Scientist: An exposed arginine stands out on this target, a positive charge beside a patch of greasy side chains. What is the target, and what binder do we start from?

Colleague: It is the tail tube GTA-gp10-like protein, perhaps one domain of it, and the binder is a nanobody. Everything here, poses and outcomes alike, comes from a model's predictions, and real binding may differ.

Target: MAIEEKPFPLDVNEARGEVALWVDDVPLVLAAEMGRLSAVSTRLQCKSLNDLFLRLSDVEAAATVAGIELLTVKGKPLEAITKLKLKHFGDCRVAFLAVLAHHFDGEDPGNVEAADKAA

Starting binder: QVQLVESGGGSVQAGGSLRLSCAASGKIGNIIFMGWFRQAPGKEREGVAALFLDDGSKYYADSVKGRFTVSLDNAKNTVYLQMNSLKPEDTALYYCAALPEEDDPDDDELLQTYWGQGTQVTVSA

Backbone model:
Amino acid sequence: MAIEEKPFPLDVNEARGEVALWVDDVPLVLAAEMGRLSAVSTRLQCKSLNDLFLRLSDVEAAATVAGIELLTVKGKPLEAITKLKLKHFGDCRVAFLAVLAHHFDGEDPGNVEAADKAA
Amino acid sequence: QVQLVESGGGSVQAGGSLRLSCAASGKIGNIIFMGWFRQAPGKEREGVAALFLDDGSKYYADSVKGRFTVSLDNAKNTVYLQMNSLKPEDTALYYCAALPEEDDPDDDELLQTYWGQGTQVTVSA
């Protein structure tokens, strides 16, 4: 199904490290507070931070579902999970890694201004 | 292929309780989650509650948190939804969903959500 590009319908606080993600037609906002990252790591039984990065960056259903469920701060993660297909894993991986990058590059992403990409 | 059979729907007055059941059968490999969704007339289907089988954690939509409880009988591959303090707004067709992880490397679809046919819940004022 071809979907025309449309505005993202949820508020995304990029200064706090929130990241937008579409899964099919379901919009989500992700964030990686340490509690949420710990929940993902525990769910997946990760042994290290590197293991967590690998699991979230791989084409792996259980890890991707955990990322969607546990990192979503706005939106409807269960609906997204039910529409998840292999073609969505790339976008999910990019979003998960962006969330992790904000967390580990600093805890105040206000220094990383969101560029006005529409201009 | 997974078959899901819901039961336990019915009519109840506001403040009442119902317990829905969803039995899974068929090729039941590693199940990532089982959960409940609902659709009222003229509305989009929405997620209600789910149980993630990796660690037994549970998810609830805000509208049902504190009133609904999801649980699993692992021996019977059956998920339950205990619905307490029901409100007329809970009236909907309730669907069970399951997401097994496919383990067939020849299958292009690693993920496929299976749906039941639904069970009606009606809550009178």

Colleague: Residues are counted straight along each chain. The arginine is the target's R43. In the starting pose the binder's D55, in CDR2, forms a salt bridge with it, and F52 lies against it. Y59 covers the target's P77 and L78, while L111, in CDR3, nestles among A61, L84 and F89.

Scientist: Round one combines I31V and M34L in CDR1 with E109D in CDR3. Do they make the binder stickier to the target?

Colleague: No, about equally sticky by prediction, so the starting design remains the incumbent. None of the original residues holds the target steadily, and afterwards only D109 grazes the target's L86. These replacements keep the character of each side chain, which probably explains the small effect.

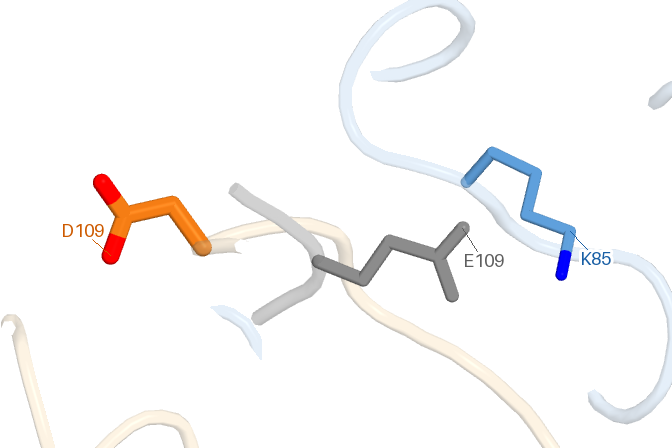
Close-up of E109D, with the old side chain gray, the new one orange and the target's K85 blue. Here and below, any dashes link polar atoms that lie close in one sampled model; some don't hold up in repeat predictions, and the text doesn't count them.

Scientist: Does binding survive L111N, alone in CDR3, intact?

Colleague: No, it is predicted to weaken, and the incumbent stays. L111 sits against the target's A61, L84 and F89; with N111 the model no longer settles on a trustworthy pose. A polar amide is likely a poor match for that greasy pocket.

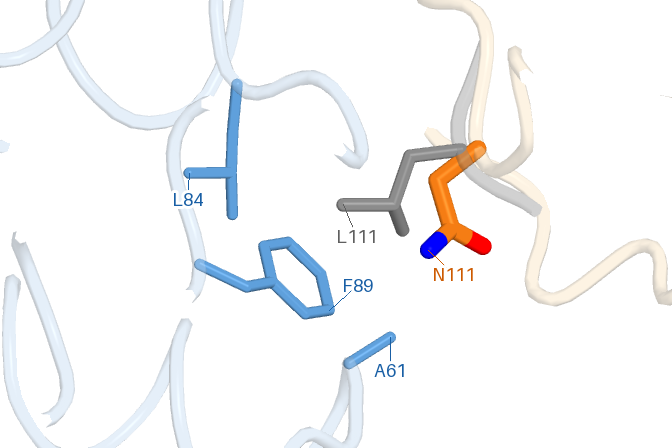
Close-up of L111N beside the target's A61, L84 and F89.

Scientist: Suppose I32N in CDR1 joins L111N. Should that variant bind worse than the incumbent?

Colleague: Yes, far worse by prediction, so nothing carries forward. I32 had rested on the target's A61 and V65, and L111 on its usual pocket; neither new contact can be placed reliably. L111N alone costs less, so the second asparagine probably adds harm, again by putting polarity on a greasy surface.

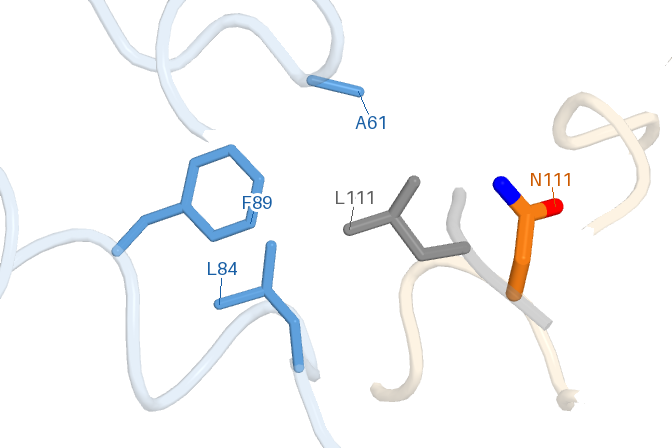
Close-up of L111N in the paired variant, with the target's A61, L84 and F89.

Scientist: Next, S57G in CDR2 with D108E and T113I in CDR3. A gain or a loss, in your view?

Colleague: Seemingly a gain, and a large one in the predictions. All three replacements enter the incumbent. Yet S57 gives up a hydrogen bond to the target's R43, leaving G57 only brushing it. D108 had grazed L86, and E108 has no steady contact. T113's side chain loses its hydrogen bond to the backbone of T82, though I113 still rests on T82. F52 also lets go of I81. The contacts don't explain the gain, and the round cannot say which replacement earns it.

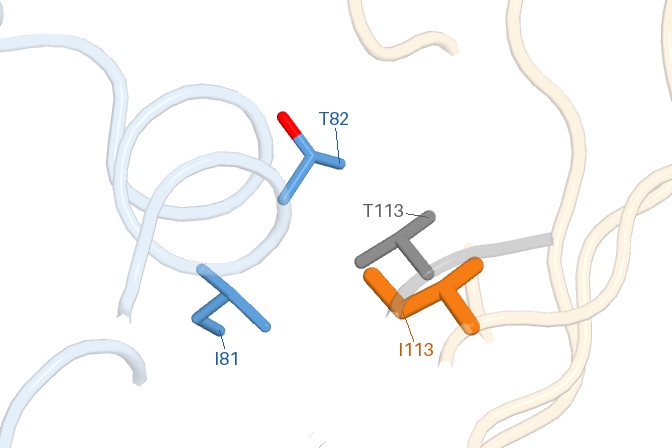
Close-up of T113I near the target's I81 and T82.

Scientist: Does the variant with Y59A in CDR2, plus E101Q and L111I in CDR3, bind less well than the incumbent?

Colleague: Yes, less well by prediction, and the incumbent is unchanged. Y59 had covered the target's E69, P77 and L78; A59 keeps only E69. Q101 gains a glancing touch on A62, and I111 keeps A61, L84 and F89 but drops K85. Alanine is probably too small to cover the ground tyrosine did, though the blame can't be assigned cleanly.

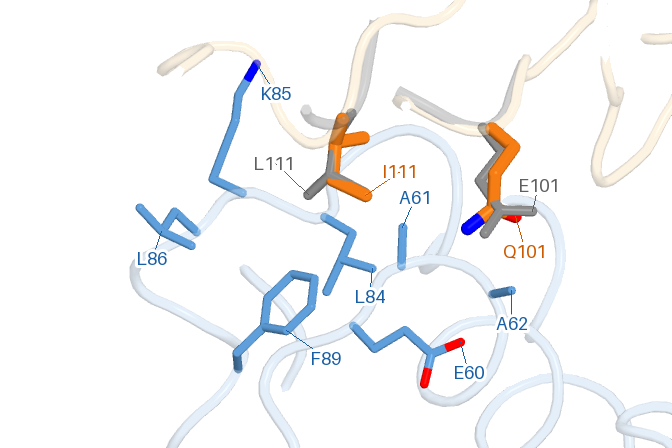
Close-up of L111I and E101Q, with the target's E60, A61, A62, L84, K85, L86 and F89.

Scientist: Does D54A, a single replacement in CDR2, make the binder stickier?

Colleague: Yes, stickier by prediction, and A54 joins the incumbent. Both the aspartate and the alanine only skim the target's R43 and Q45, so the contacts don't account for the improvement. The negative charge at 54 at least seems dispensable, unlike a contact the binder leans on.

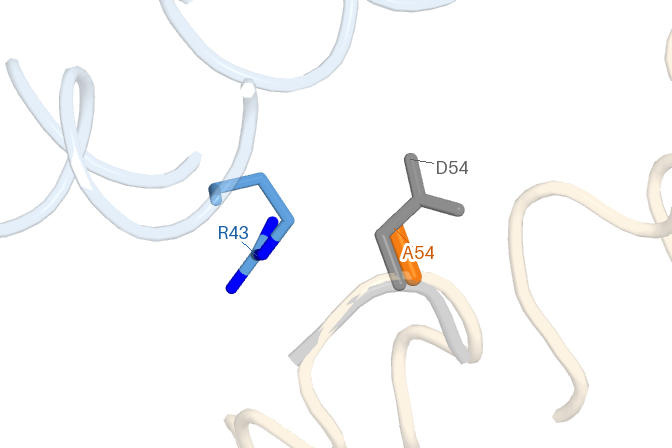
Close-up of D54A beside the target's R43.

Scientist: Does binding survive F52S and Y59I in CDR2 with L111I in CDR3?

Colleague: No, it weakens greatly in the predictions, and the incumbent stands. F52 had lain over the target's R43, V65 and E69, Y59 over E69, P77 and L78, and L111 over A61, L84 and F89. None of the new side chains has a dependable placement. Losing two broad aromatic rings together is a likely reason, but the three effects are not separated.

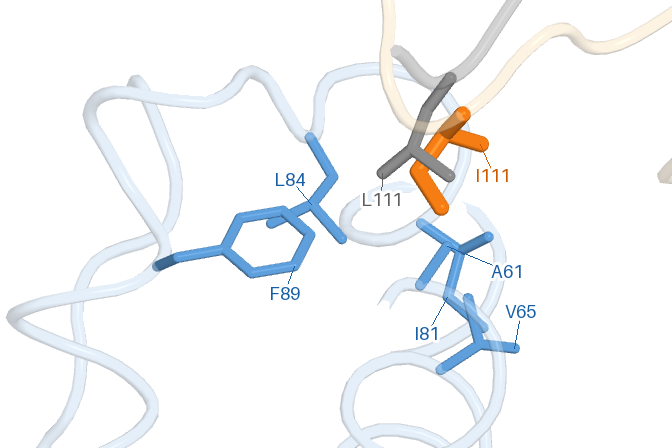
Close-up of L111I with the target's A61, V65, I81, L84 and F89.

Scientist: Take D55Q in CDR2 with L110G in CDR3. Should we expect worse binding than the incumbent's?

Colleague: Yes, far worse by prediction; neither is kept. Q55 still rests on the target's R43, but the salt bridge is gone. G110 grazes L86 and loses L110's light touch on A61. Nearby, F33 gains L78, F52 trades R43 for I81, and Y59 leaves E69. Neutral glutamine cannot pair its charge with arginine, which may be much of the problem.

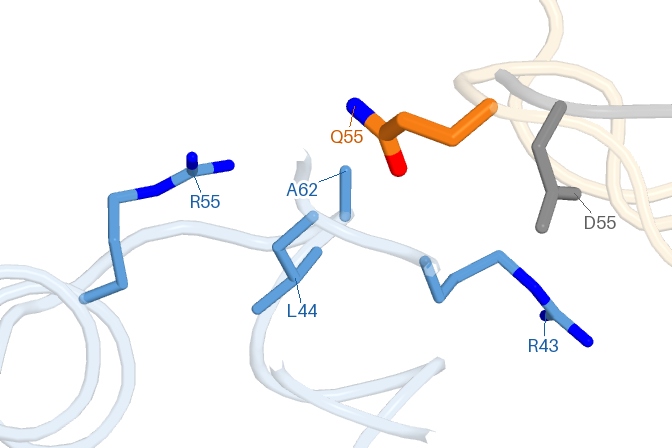
Close-up of D55Q, the old binder laid onto the new pose, with the target's R43, L44, R55 and A62.

Scientist: And F52T with D55F in CDR2, plus L111F in CDR3: gain or loss?

Colleague: Seemingly a loss, and a large one as modelled, so the incumbent holds. The starting contacts are F52's with the target's R43, V65 and E69, D55's salt bridge with R43, and L111's with A61, L84 and F89. No replacement has a pose worth trusting. F55 carries no charge to answer the arginine, a plausible contributor among the three.

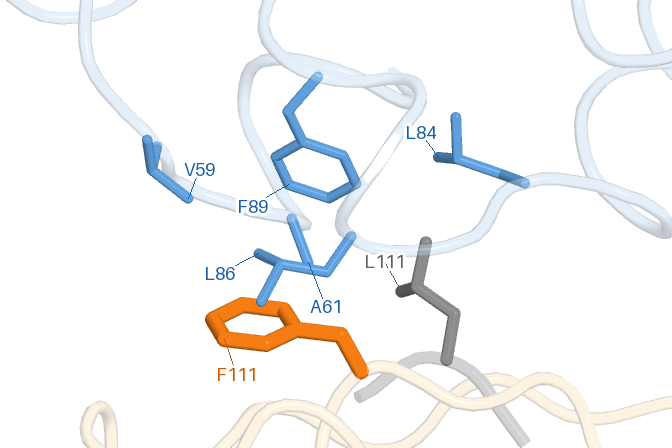
Close-up of L111F with the target's V59, A61, L84, L86 and F89.

Scientist: Does the variant with F33L in CDR1, G57L in CDR2 and I113G in CDR3 bind less well?

Colleague: Yes, far less well by prediction, and the incumbent remains. F33 had rested on the target's I81, G57 had skimmed R43, and I113 had lain on T82. The new contacts are all uncertain. Glycine at 113 has no side chain to cover T82, which probably hurts, but the bulkier residue at 57 could matter too.

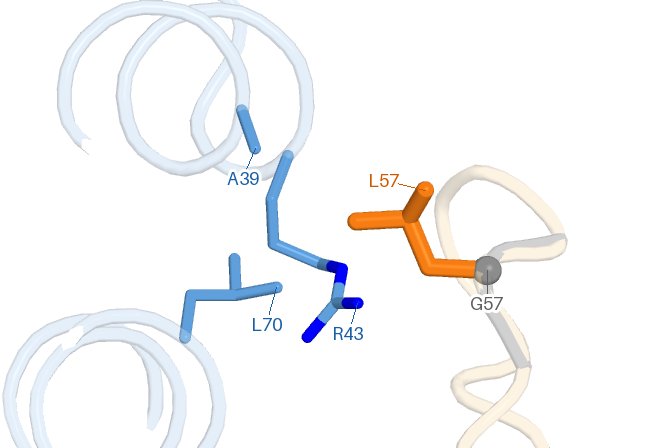
Close-up of G57L, the variant laid onto the earlier design's pose, with the target's A39, R43 and L70.

Scientist: Does G29S in CDR1 with P100V in CDR3 make the binder stickier?

Colleague: Yes, stickier by prediction, and both are carried forward. Neither position holds the target before or after. Their neighbours shift instead: L99 now meets the target's V65 and I81, F33 moves from I81 to L78, and I32 leaves A61 and V65. The benefit may be indirect, through L99's added greasy contact, and the pair can't be untangled.

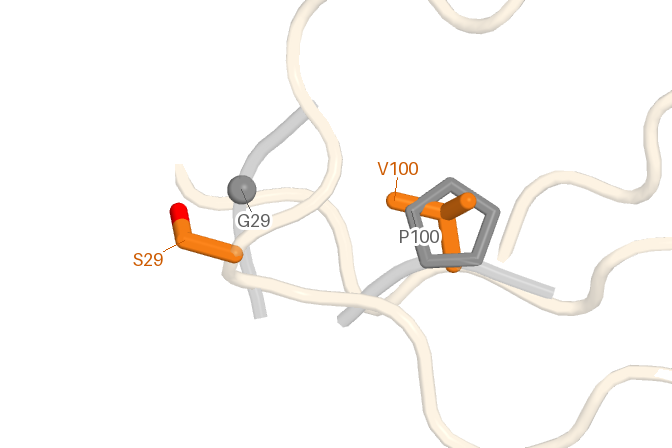
Close-up of G29S and P100V, with no target residue close enough to be drawn.

Scientist: Does binding survive D55N in CDR2 with E109D in CDR3?

Colleague: No, it weakens greatly in the model, so both are dropped. N55 stays on the target's R43 and gains a hydrogen bond, but loses the salt bridge. In this incumbent E109 rests on K85 and its side chain bonds to the backbone of L86; D109 only grazes them. F33 also leaves L78, and L111 leaves V65. Giving up full charge pairing at R43 likely matters, though the shorter acid at 109 may share the blame.

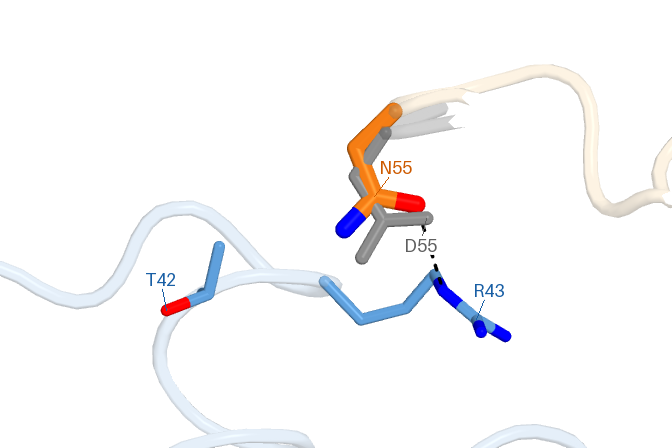
Close-up of D55N with the target's T42 and R43.

Scientist: What of F52N, A54H and D55W, all in CDR2? Worse than the incumbent?

Colleague: Yes, far worse by prediction, and none is kept. F52 gives up the target's R43 and E69, while N52's side chain bonds to the backbone of A62. H54 moves from skimming R43 to resting on A62. W55 abandons the salt bridge and settles on the target's L44, R55, A62 and A63. I32 gains A61 and F33 gains V65 and I81, but Y59 loses E69 and L99 loses V65 and I81. New contacts apparently don't replace the lost charge pairing.

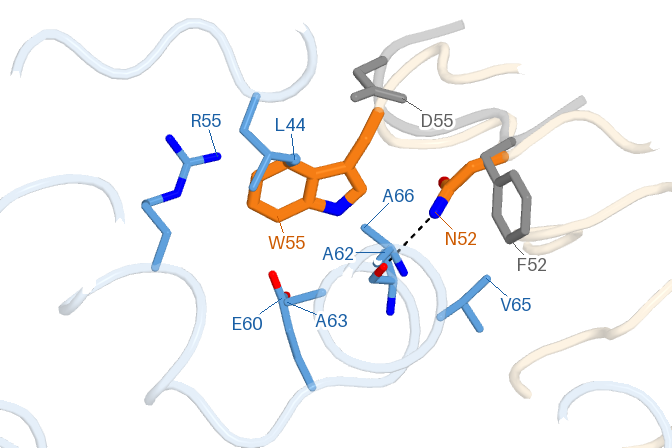
Close-up of D55W and F52N, the old binder laid onto the new pose, with the target's L44, R55, E60, A62, A63, V65 and A66.

Scientist: Y59L stands alone in CDR2. Gain or loss?

Colleague: Seemingly a loss, and a large one as predicted; tyrosine stays. L59 still covers the target's P77 and L78 but loses E69. F33 gains I81, while L99 loses I81, L111 loses V65 and W115 loses T82. Greasiness alone seems insufficient here: leucine lacks tyrosine's aromatic ring and hydroxyl.

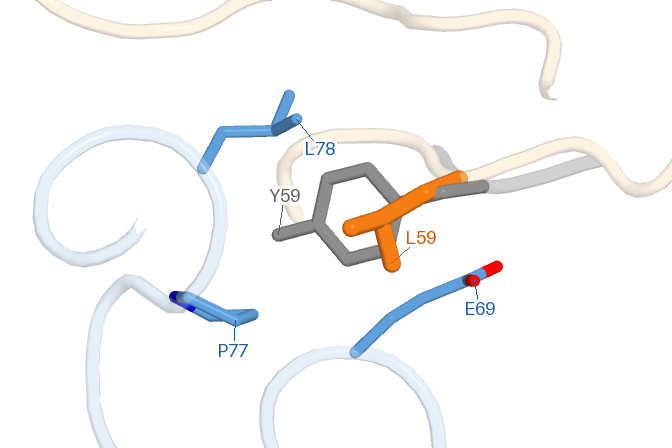
Close-up of Y59L with the target's E69, P77 and L78.

Scientist: Does the variant with F52Q and Y59R, both in CDR2, bind less well?

Colleague: Yes, far less well by prediction, with no change to the incumbent. Q52 keeps the target's R43 but loses E69. R59 stays on E69 and L78, its side chain bonding to E69's backbone, but leaves P77. G47's backbone hydrogen bond to E79 disappears, as do L99's contacts with V65 and I81. I32 gains A61, F33 gains I81 and L111 gains F89. Losing both aromatic rings probably outweighs the new polar bond.

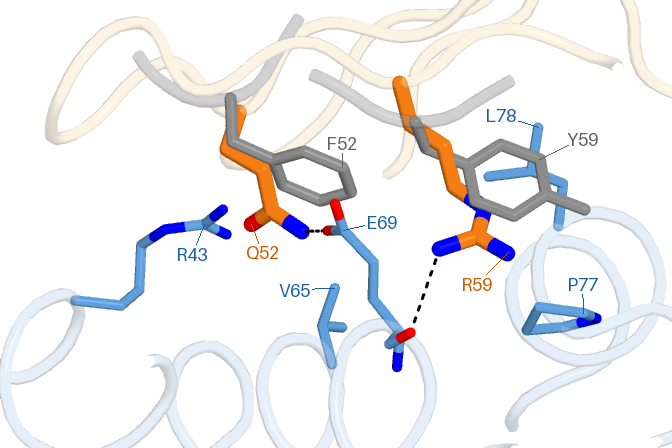
Close-up of F52Q and Y59R with the target's R43, V65, E69, P77 and L78.

Scientist: Does F52E with D55T and Y59I, again in CDR2, make it stickier?

Colleague: No, far less sticky by prediction, and the incumbent is untouched. E52 forms its own salt bridge with the target's R43 but loses E69; T55 rests on R43 without one. I59 keeps E69 and L78 but not P77, and L111 trades V65 for F89. Moving the negative charge to 52 evidently doesn't rescue the set, perhaps because both aromatics are gone.

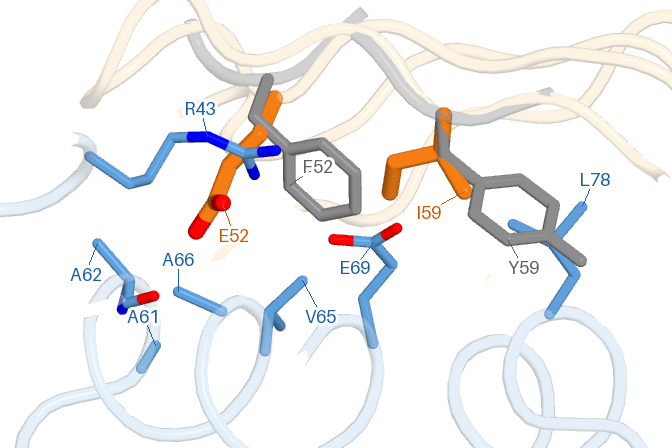
Close-up of F52E and Y59I, the old binder laid onto the new pose, with the target's R43, A61, A62, V65, A66, E69 and L78.

Scientist: Which design is best overall, then?

Colleague: The incumbent carrying S57G, D108E, T113I, D54A, G29S and P100V, predicted to bind far better than the starting design.

Best design: QVQLVESGGGSVQAGGSLRLSCAASGKISNIIFMGWFRQAPGKEREGVAALFLADGGKYYADSVKGRFTVSLDNAKNTVYLQMNSLKPEDTALYYCAALVEEDDPDDEELLQIYWGQGTQVTVSA

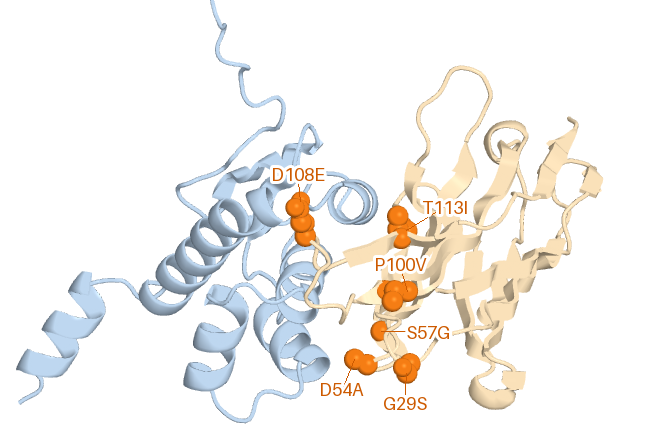
The whole final complex, with the target pale blue, the binder pale orange and the side chains that differ from the start shown as orange spheres.

Scientist: So what does this target want from a binder?

Colleague: The predictions favor an aspartate at 55 to pair with the target's R43. Every substitute tried there, whether polar, greasy or aromatic, falls far behind, though always alongside other replacements. They favor tyrosine at 59, over E69, P77 and L78; leucine alone is a large loss. Phenylalanine at 52 looks valuable too, but it is never tested singly.

In CDR3, keep a greasy residue at 111 for the pocket around A61 and L84. Asparagine alone hurts there, while isoleucine and phenylalanine appear only in losing combinations. L99 suits V65 and I81, and isoleucine at 113 suits T82. Keep E109 where it reaches K85 and L86, with some doubt about how much it matters.

Avoid polar residues facing the greasy patch, and don't trade away the charge at 55 for extra bulk. Small residues at 54 and 57 are favored, the first on its own evidence, the second only as part of a group. And a contact tally isn't a verdict: some predicted gains come without any contact that explains them.